The binder, a 113-residue nanobody, covers a mostly helical surface of a carboxymuconolactone decarboxylase family protein from the Vibrio harveyi group. Aromatic and aliphatic side chains lie there among charged ones, with a short loop alongside. All structures and binding changes here are computed, not measured.

Target: MKEFGSLSERQRELISLNVANYNQCHYCVSGHTFSAKRIGLTLEECSDAQRGIAEDSGEQAMLFLSRTILERKGNISQDDIELAFYNGLTENQIIQVCAWTALNTFSNWVNNITKPKIDFPKIDII

Starting binder: DVQLVESGGGLVQPGGSLRLSCAASESIFRYPFMAWYRQGPGEQRELVAVINKKGSPKYADSVKGRFTISRDNAKNMVYLLMSNLRPEDTAVYYCNRLSIRPWGQGTQVTVSS

Co-folded model of the target and the binder:
Amino acid sequence: MKEFGSLSERQRELISLNVANYNQCHYCVSGHTFSAKRIGLTLEECSDAQRGIAEDSGEQAMLFLSRTILERKGNISQDDIELAFYNGLTENQIIQVCAWTALNTFSNWVNNITKPKIDFPKIDII
Amino acid sequence: DVQLVESGGGLVQPGGSLRLSCAASESIFRYPFMAWYRQGPGEQRELVAVINKKGSPKYADSVKGRFTISRDNAKNMVYLLMSNLRPEDTAVYYCNRLSIRPWGQGTQVTVSS
Repeated sequence: MKEFGSLSERQRELISLNVANYNQCHYCVSGHTFSAKRIGLTLEECSDAQRGIAEDSGEQAMLFLSRTILERKGNISQDDIELAFYNGLTENQIIQVCAWTALNTFSNWVNNITKPKIDFPKIDII
Repeated sequence: DVQLVESGGGLVQPGGSLRLSCAASESIFRYPFMAWYRQGPGEQRELVAVINKKGSPKYADSVKGRFTISRDNAKNMVYLLMSNLRPEDTAVYYCNRLSIRPWGQGTQVTVSS
């Protein structure tokens, strides 16, 4: 059973790529691209996710919400919440996008500090 | 990347109307959302209106009832009809596909008595 049941594995990888781009984590962008390809995402989809772009409406909404959380430093408004509902997200998905954004930010910071060797194909931060 | 070109801004008196246009360099048919933002001097960009593929709009409370967003997928155009303009609506207006980038040059709207 997946621990983030309202977000699919695909959705989590897309958010991870967007968050890694926002936090400028080269290791994380490369690592999440590697992981995303193993579950069937294309390089184009991964590149688009770094830009906050998805063709699926729900995925686009998740990327936009994640970016809003980052830009507002977690201080999102009632209008931001209402927009997420308008965009098609459920309350559980909004909470899980917030949680996944925070977890990836933590991971991005740790990797930016420790600077581990990139053991997978290097992917440019866009 | 798509290029987005905003136009239709200008100087108007309070209570006036303007129609902003956004021309996209590629087909917008598949874009889940198109949006208008605005940015006043020294402020961050704020979302003004968004419209989904089905044509259903959502507005910021500050413009609800005064602004109308529409999209014409056949012409690759997005519009913002602004009515009953107030000095507080003064800003550079941008269109965007709800993404980090790209951003165009924007179009200046100035509401002054």

Residues are numbered sequentially along each chain, not by an antibody scheme. Every swap is in the binder, and each variant is built on and compared with the running best, initially the starting binder.

How does binding shift, if at all, with P32T?

Prediction: It shifts sharply downward. Pro32 in CDR1 rests against the target's Glu55, Ser57 and Gln60, and with threonine the binder finds no reliable placement. Proline's ring restricts the backbone, which may matter in this version of the loop.

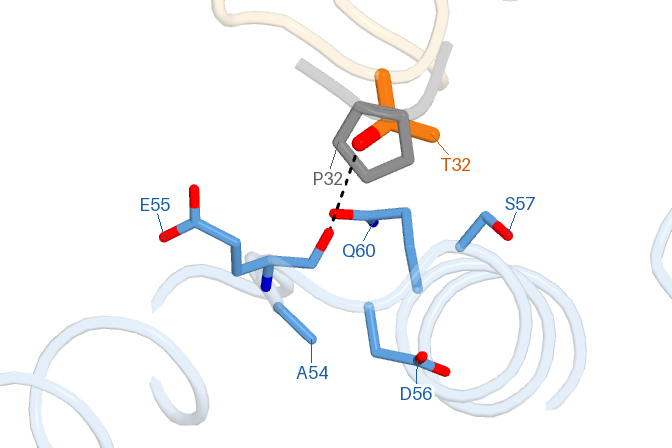
P32T near the target's Glu55, Ser57 and Gln60, with the old side chain gray, the new one orange and target residues blue. Each close-up shows one of several predicted models, with close polar atoms joined by dashes; the text goes by what most predictions agree on, which may be fewer bonds.

How would L98Y change the binder's engagement with the target?

Prediction: It greatly weakens engagement. Leu98 in CDR3 touches the target's Phe64 and hydrogen-bonds through its backbone to Gln60. The variant's position is uncertain, but tyrosine may be too bulky here.

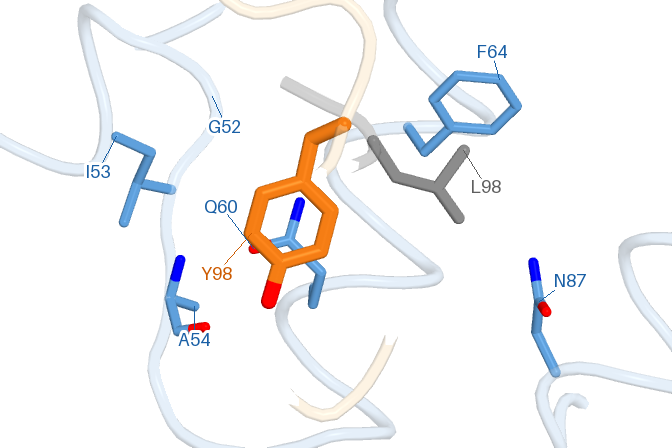
L98Y laid onto the earlier pose, near the target's Gln60 and Phe64.

Could I51M cost the binder some of its grip?

Prediction: Yes, the grip loosens. Ile51 in CDR2 only grazes the target's Tyr86, yet methionine leaves the binding arrangement unresolved. So faint a contact does not explain the loss.

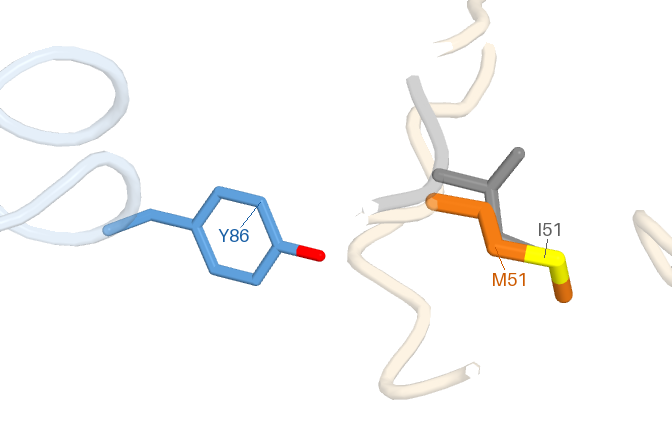
I51M with the target's Tyr86.

Is P32F bad news for binding?

Prediction: Yes, very bad news. No dependable complex emerges. Phenylalanine gives up proline's constraint and may crowd the target's polar Glu55, Ser57 and Gln60.

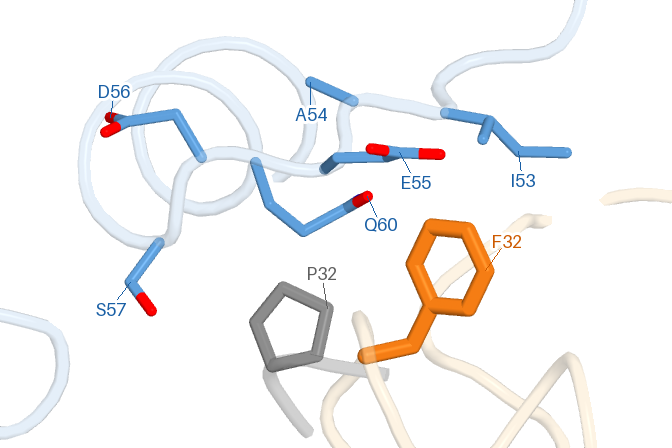
P32F laid onto the earlier pose, near the target's Glu55, Ser57 and Gln60.

How does V50Y compare with the running best?

Prediction: It probably underperforms by a wide margin. Val50 in CDR2 sits against the target's Tyr86, and the variant has no clear docking position. A space that suits compact valine may not admit an aromatic ring.

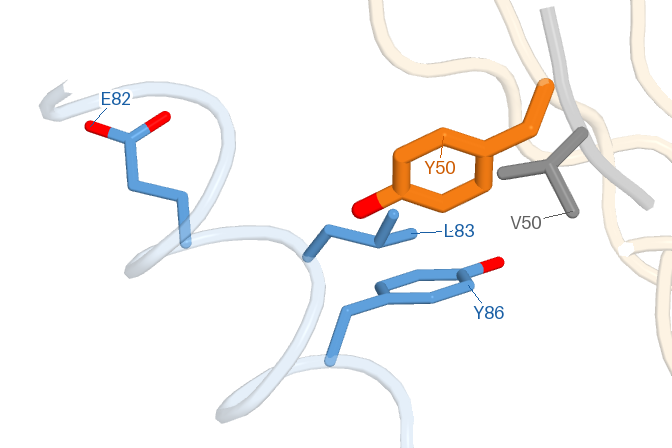
V50Y beside the target's Glu82, Leu83 and Tyr86.

Is binding increased, decreased or unchanged by S56M+P57A+S99D?

Prediction: Greatly decreased. In CDR2, Ser56 makes a backbone hydrogen bond to the target's Tyr86, which Pro57 brushes. In CDR3, Ser99 touches the target's Ile53, a nonpolar partner ill suited to aspartate. The variant cannot be placed with confidence, and no single swap can be blamed.

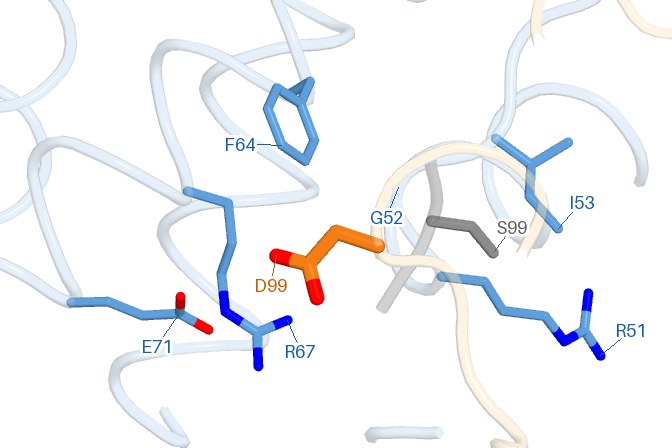
S99D laid onto the earlier pose, near the target's Arg51, Ile53 and Arg67.

Which way, if any, does I100Y shift binding?

Prediction: It shifts upward. Ile100 in CDR3 contacts the target's Arg51, Gly52 and Arg67, with a hydrogen bond between its backbone and Arg51's. Tyr100 instead lies against Phe64, Arg67 and Glu71. Its broad ring and polar tip plausibly suit this mix of aromatic and charged neighbors, although the binder's Asn52 stops nestling against the target's Tyr86. This variant becomes the running best.

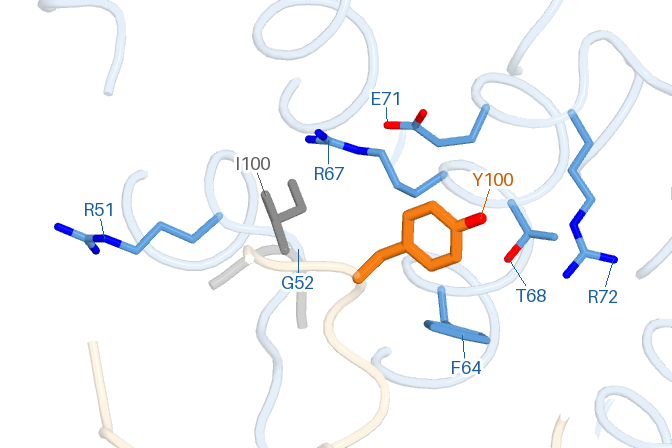
I100Y among the target's Phe64, Arg67 and Glu71.

With Tyr100 in place, how would P32T change engagement?

Prediction: It greatly weakens engagement. Pro32 still meets the target's Glu55, Ser57 and Gln60, and replacing it again leaves no trustworthy pose. Tyr100 alone does not make threonine acceptable.

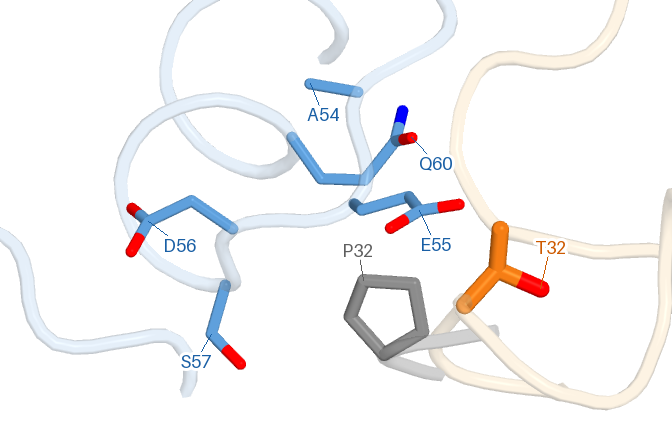
P32T laid onto the earlier pose, near the target's Glu55, Ser57 and Gln60.

Could I51W cost the binder some of its grip?

Prediction: No, the grip tightens considerably. Ile51 hardly reaches the target's Tyr86, and Trp51 makes no lasting target contact, so the effect is probably indirect, perhaps through the seating of CDR2.

Around Tyr86, the binder's Asn52 trades a backbone hydrogen bond for close contact, Lys58 gains a backbone hydrogen bond, and Phe33 loses touch. The binder's Pro32 also reaches the target's Asp56, while Val50 leaves Leu83. Trp51 joins Tyr100 in the running best.

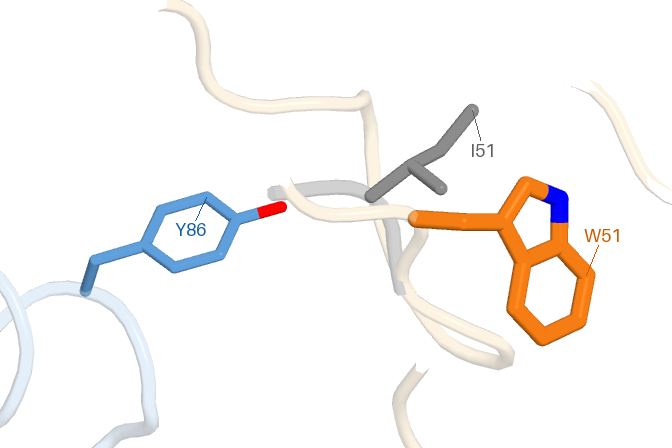
I51W with the target's Tyr86.

Is P32T+K58F+L98G bad news for binding?

Prediction: No, it's very good news, and the binder settles into a shifted pose. Where Pro32 lay along the target's Glu55 to Ser57 and Gln60, Thr32 hydrogen-bonds to the backbone of Ala54 and still touches Gln60. Lys58 contacted the target's Leu83 and Tyr86. Phe58 lacks its backbone bond to Tyr86 but covers both residues and Glu82, a sensible setting for a nonpolar ring. Gly98 gives up leucine's hold on the target's Gln60 and Phe64, only skimming Phe64 and Arg67, and may leave room for the shift.

In CDR1, Arg30 and Tyr31 now meet the target's Ile53, though Arg30 loses a salt bridge to Glu55 and nears the like-charged Arg51. No swap can take sole credit, and threonine's value evidently depends on its surroundings. All three are carried forward.

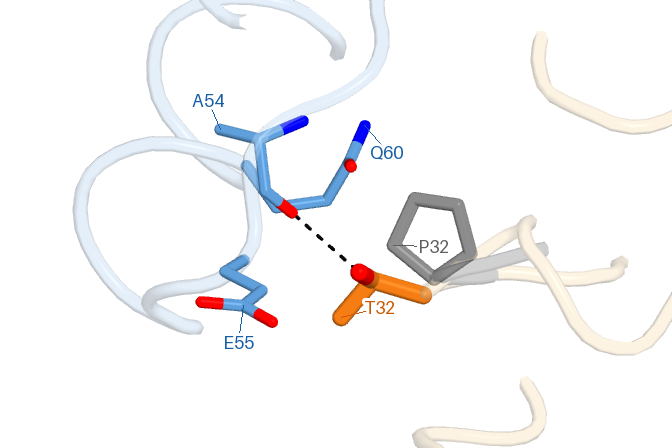
P32T near the target's Ala54, Glu55 and Gln60, with the old binder laid onto the new pose.

How does P57V compare with the running best?

Prediction: It probably matches it. Either residue hydrogen-bonds to the target's Tyr86 through its backbone, which may be why the side chain matters little. The binder's Lys53 gains a salt bridge to the target's Glu55 and Ser56 touches Tyr86, while Asn52 loses a hydrogen bond to Asn87. Pro57 stays.

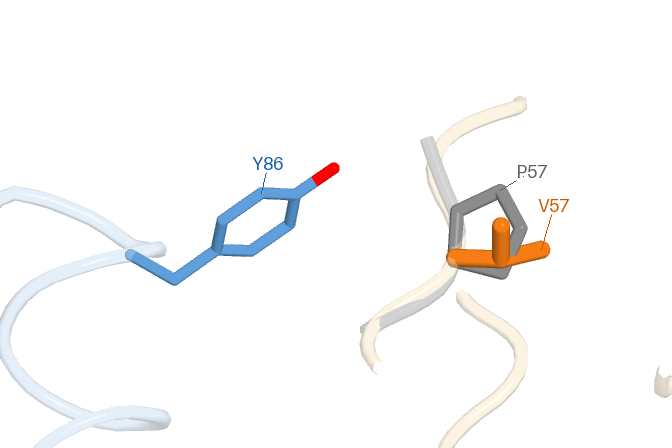
P57V with the target's Tyr86.

Is binding increased, decreased or unchanged by R30I?

Prediction: Essentially unchanged. Isoleucine preserves this CDR1 position's contact with the target's Ile53 and removes a positive charge near Arg51. That repulsion apparently costs little, and Arg30 stays.

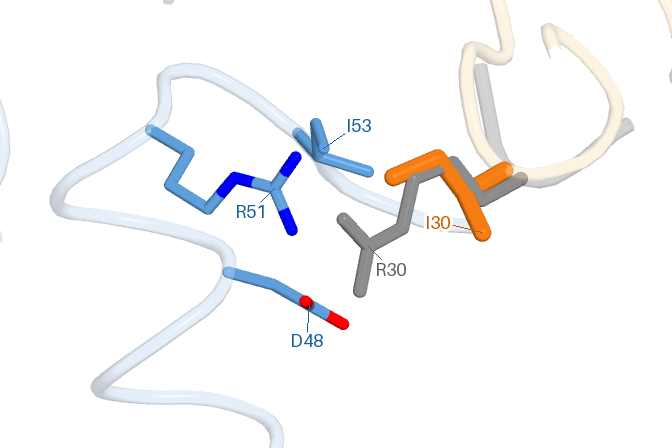
R30I near the target's Asp48, Arg51 and Ile53.

How does binding shift, if at all, with F33Y+F58R+G98L?

Prediction: It shifts sharply downward, with no convincing pose. The variant adds a hydroxyl to Phe33 in CDR1, which lies against the target's Gln60, Ala61 and Phe64. It also puts a charge where Phe58 covers Leu83 and Tyr86, and restores bulk at position 98 near Phe64. Any of these could contribute, and the running best stands.

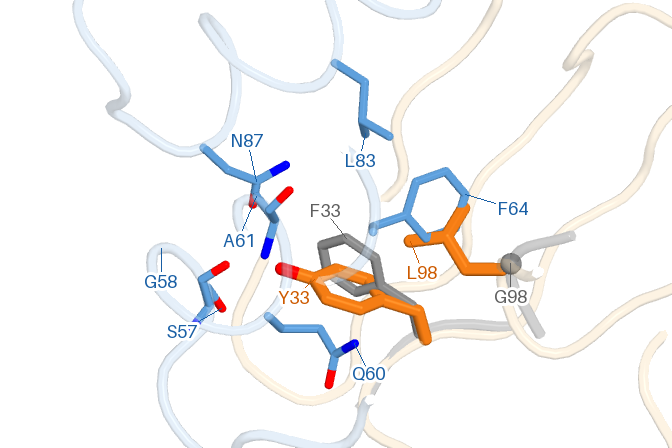
F33Y and G98L laid onto the earlier pose, near the target's Gln60, Ala61 and Phe64.

How would S99G change engagement?

Prediction: It leaves engagement about the same. Ser99 makes a backbone hydrogen bond to the target's Arg67 and touches Glu71, whereas glycine merely brushes both. The binder's Tyr100 trades its hydrogen bond to the backbone of the target's Arg51 for contact with Gly52. Serine's contacts seem dispensable, but it stays.

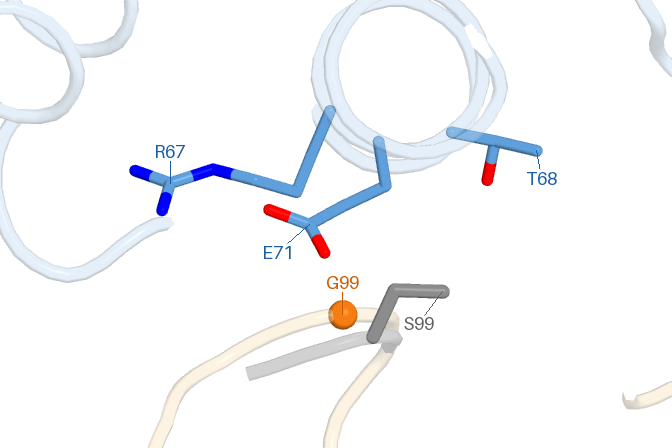
S99G near the target's Arg67, Thr68 and Glu71.

Could Y100P cost the binder some of its grip?

Prediction: Yes, the grip loosens. Tyr100 now hydrogen-bonds to the target's Asn18 and the backbone of Arg51, while lying against Arg51 and Arg67. Proline touches Tyr22 and Arg67 but has no hydroxyl to offer. The binder's Ser99 and Arg101 also lose the target's Glu71, in Arg101's case a salt bridge. New framework contacts, from Tyr37 to the target's Phe64 and Gln44 to Arg72, apparently do not compensate. Tyr100 stays.

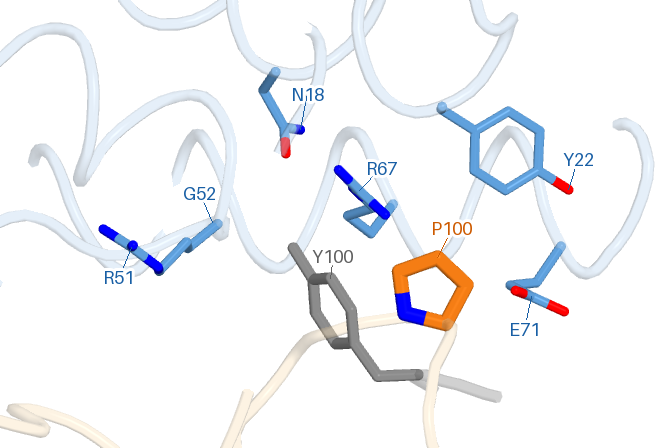
Y100P near the target's Asn18, Tyr22, Arg51 and Arg67.

Is F33S+R97H+Y100F bad news for binding?

Prediction: Yes, very bad news, and the binder's placement becomes uncertain. Serine removes the ring that meets the target's Ala61 and Phe64. Histidine may be too short to keep the hydrogen bond from Arg97 in CDR3 to the backbone of the target's Arg51, and Phe100 lacks tyrosine's hydroxyl. Their shares of the loss cannot be separated, and none is kept.

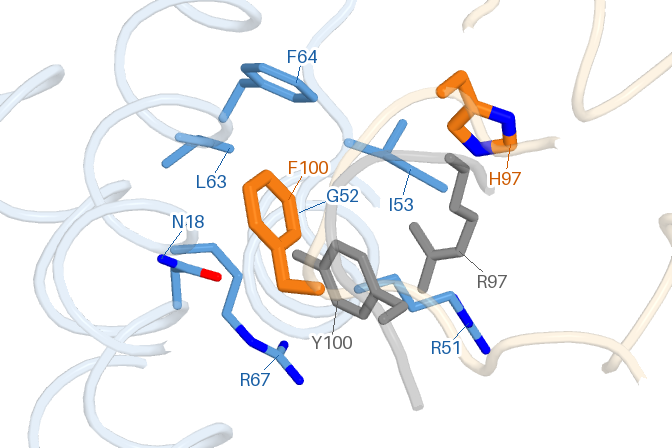
Y100F and R97H laid onto the earlier pose, near the target's Asn18, Arg51 and Arg67.

How does F33Y alone compare with the running best?

Prediction: It probably underperforms. Tyr33 keeps the target's Gln60 and Phe64 and gains a hydrogen bond to Asn87, but loses Ala61. The binder's Thr32 gains a hydrogen bond to the target's Gln60, while Asn52 loses one to Ser57. A snug nonpolar fit seems worth more here than the added hydroxyl, so Phe33 stays.

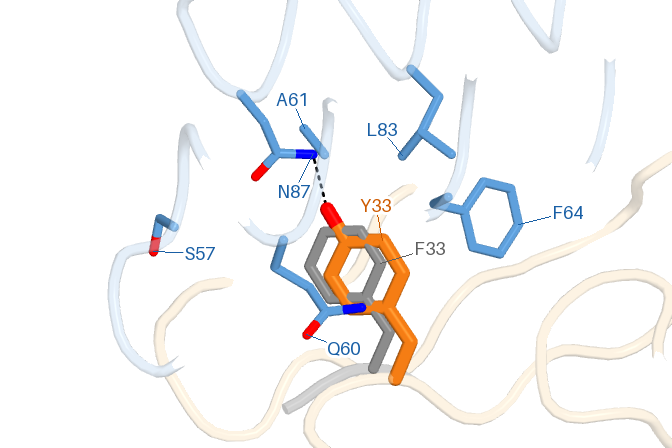
F33Y among the target's Gln60, Ala61, Phe64 and Asn87.

The best design overall carries P32T+I51W+K58F+L98G+I100Y. It is predicted to bind far better than the starting binder, through a confidently modelled interface.

Final binder: DVQLVESGGGLVQPGGSLRLSCAASESIFRYTFMAWYRQGPGEQRELVAVWNKKGSPFYADSVKGRFTISRDNAKNMVYLLMSNLRPEDTAVYYCNRGSYRPWGQGTQVTVSS

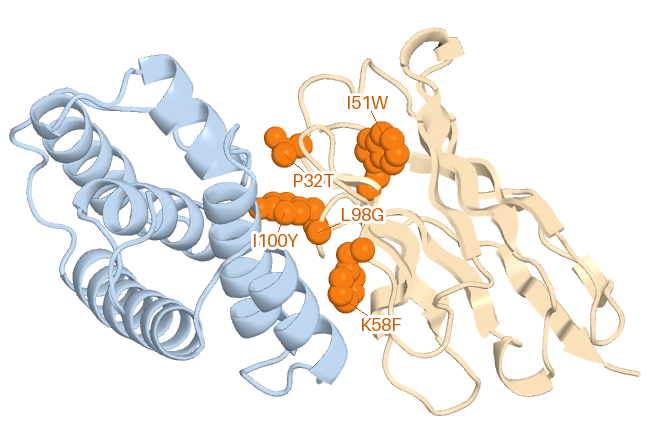
The whole final complex, with the target pale blue, the binder pale orange and the side chains that differ from the start as orange spheres.

What does this target want from a binder? The predictions favor aromatic side chains at three interface positions: Phe33 against the target's Gln60, Ala61 and Phe64, Tyr100 against Arg51 and Arg67 with a hydrogen bond to Asn18, and Phe58 over Glu82, Leu83 and Tyr86. They also favor Trp51, which seems to act indirectly. Phe58 is supported only as a set with hydrogen-bonding Thr32 and tiny Gly98.

Around these, the modelled binder's Leu47 and Val50 cover the target's Leu83, Asn52 hydrogen-bonds to Ser57 and Asn87, Arg97 reaches the backbone of Arg51, and Arg101 pairs with Glu71. Binder positions 30, 57 and 99 each tolerate a swap without gain.

The predictions argue against tyrosine at binder positions 33, 50 and 98, methionine at 51, proline at 100, and replacing Pro32 on its own with threonine or phenylalanine.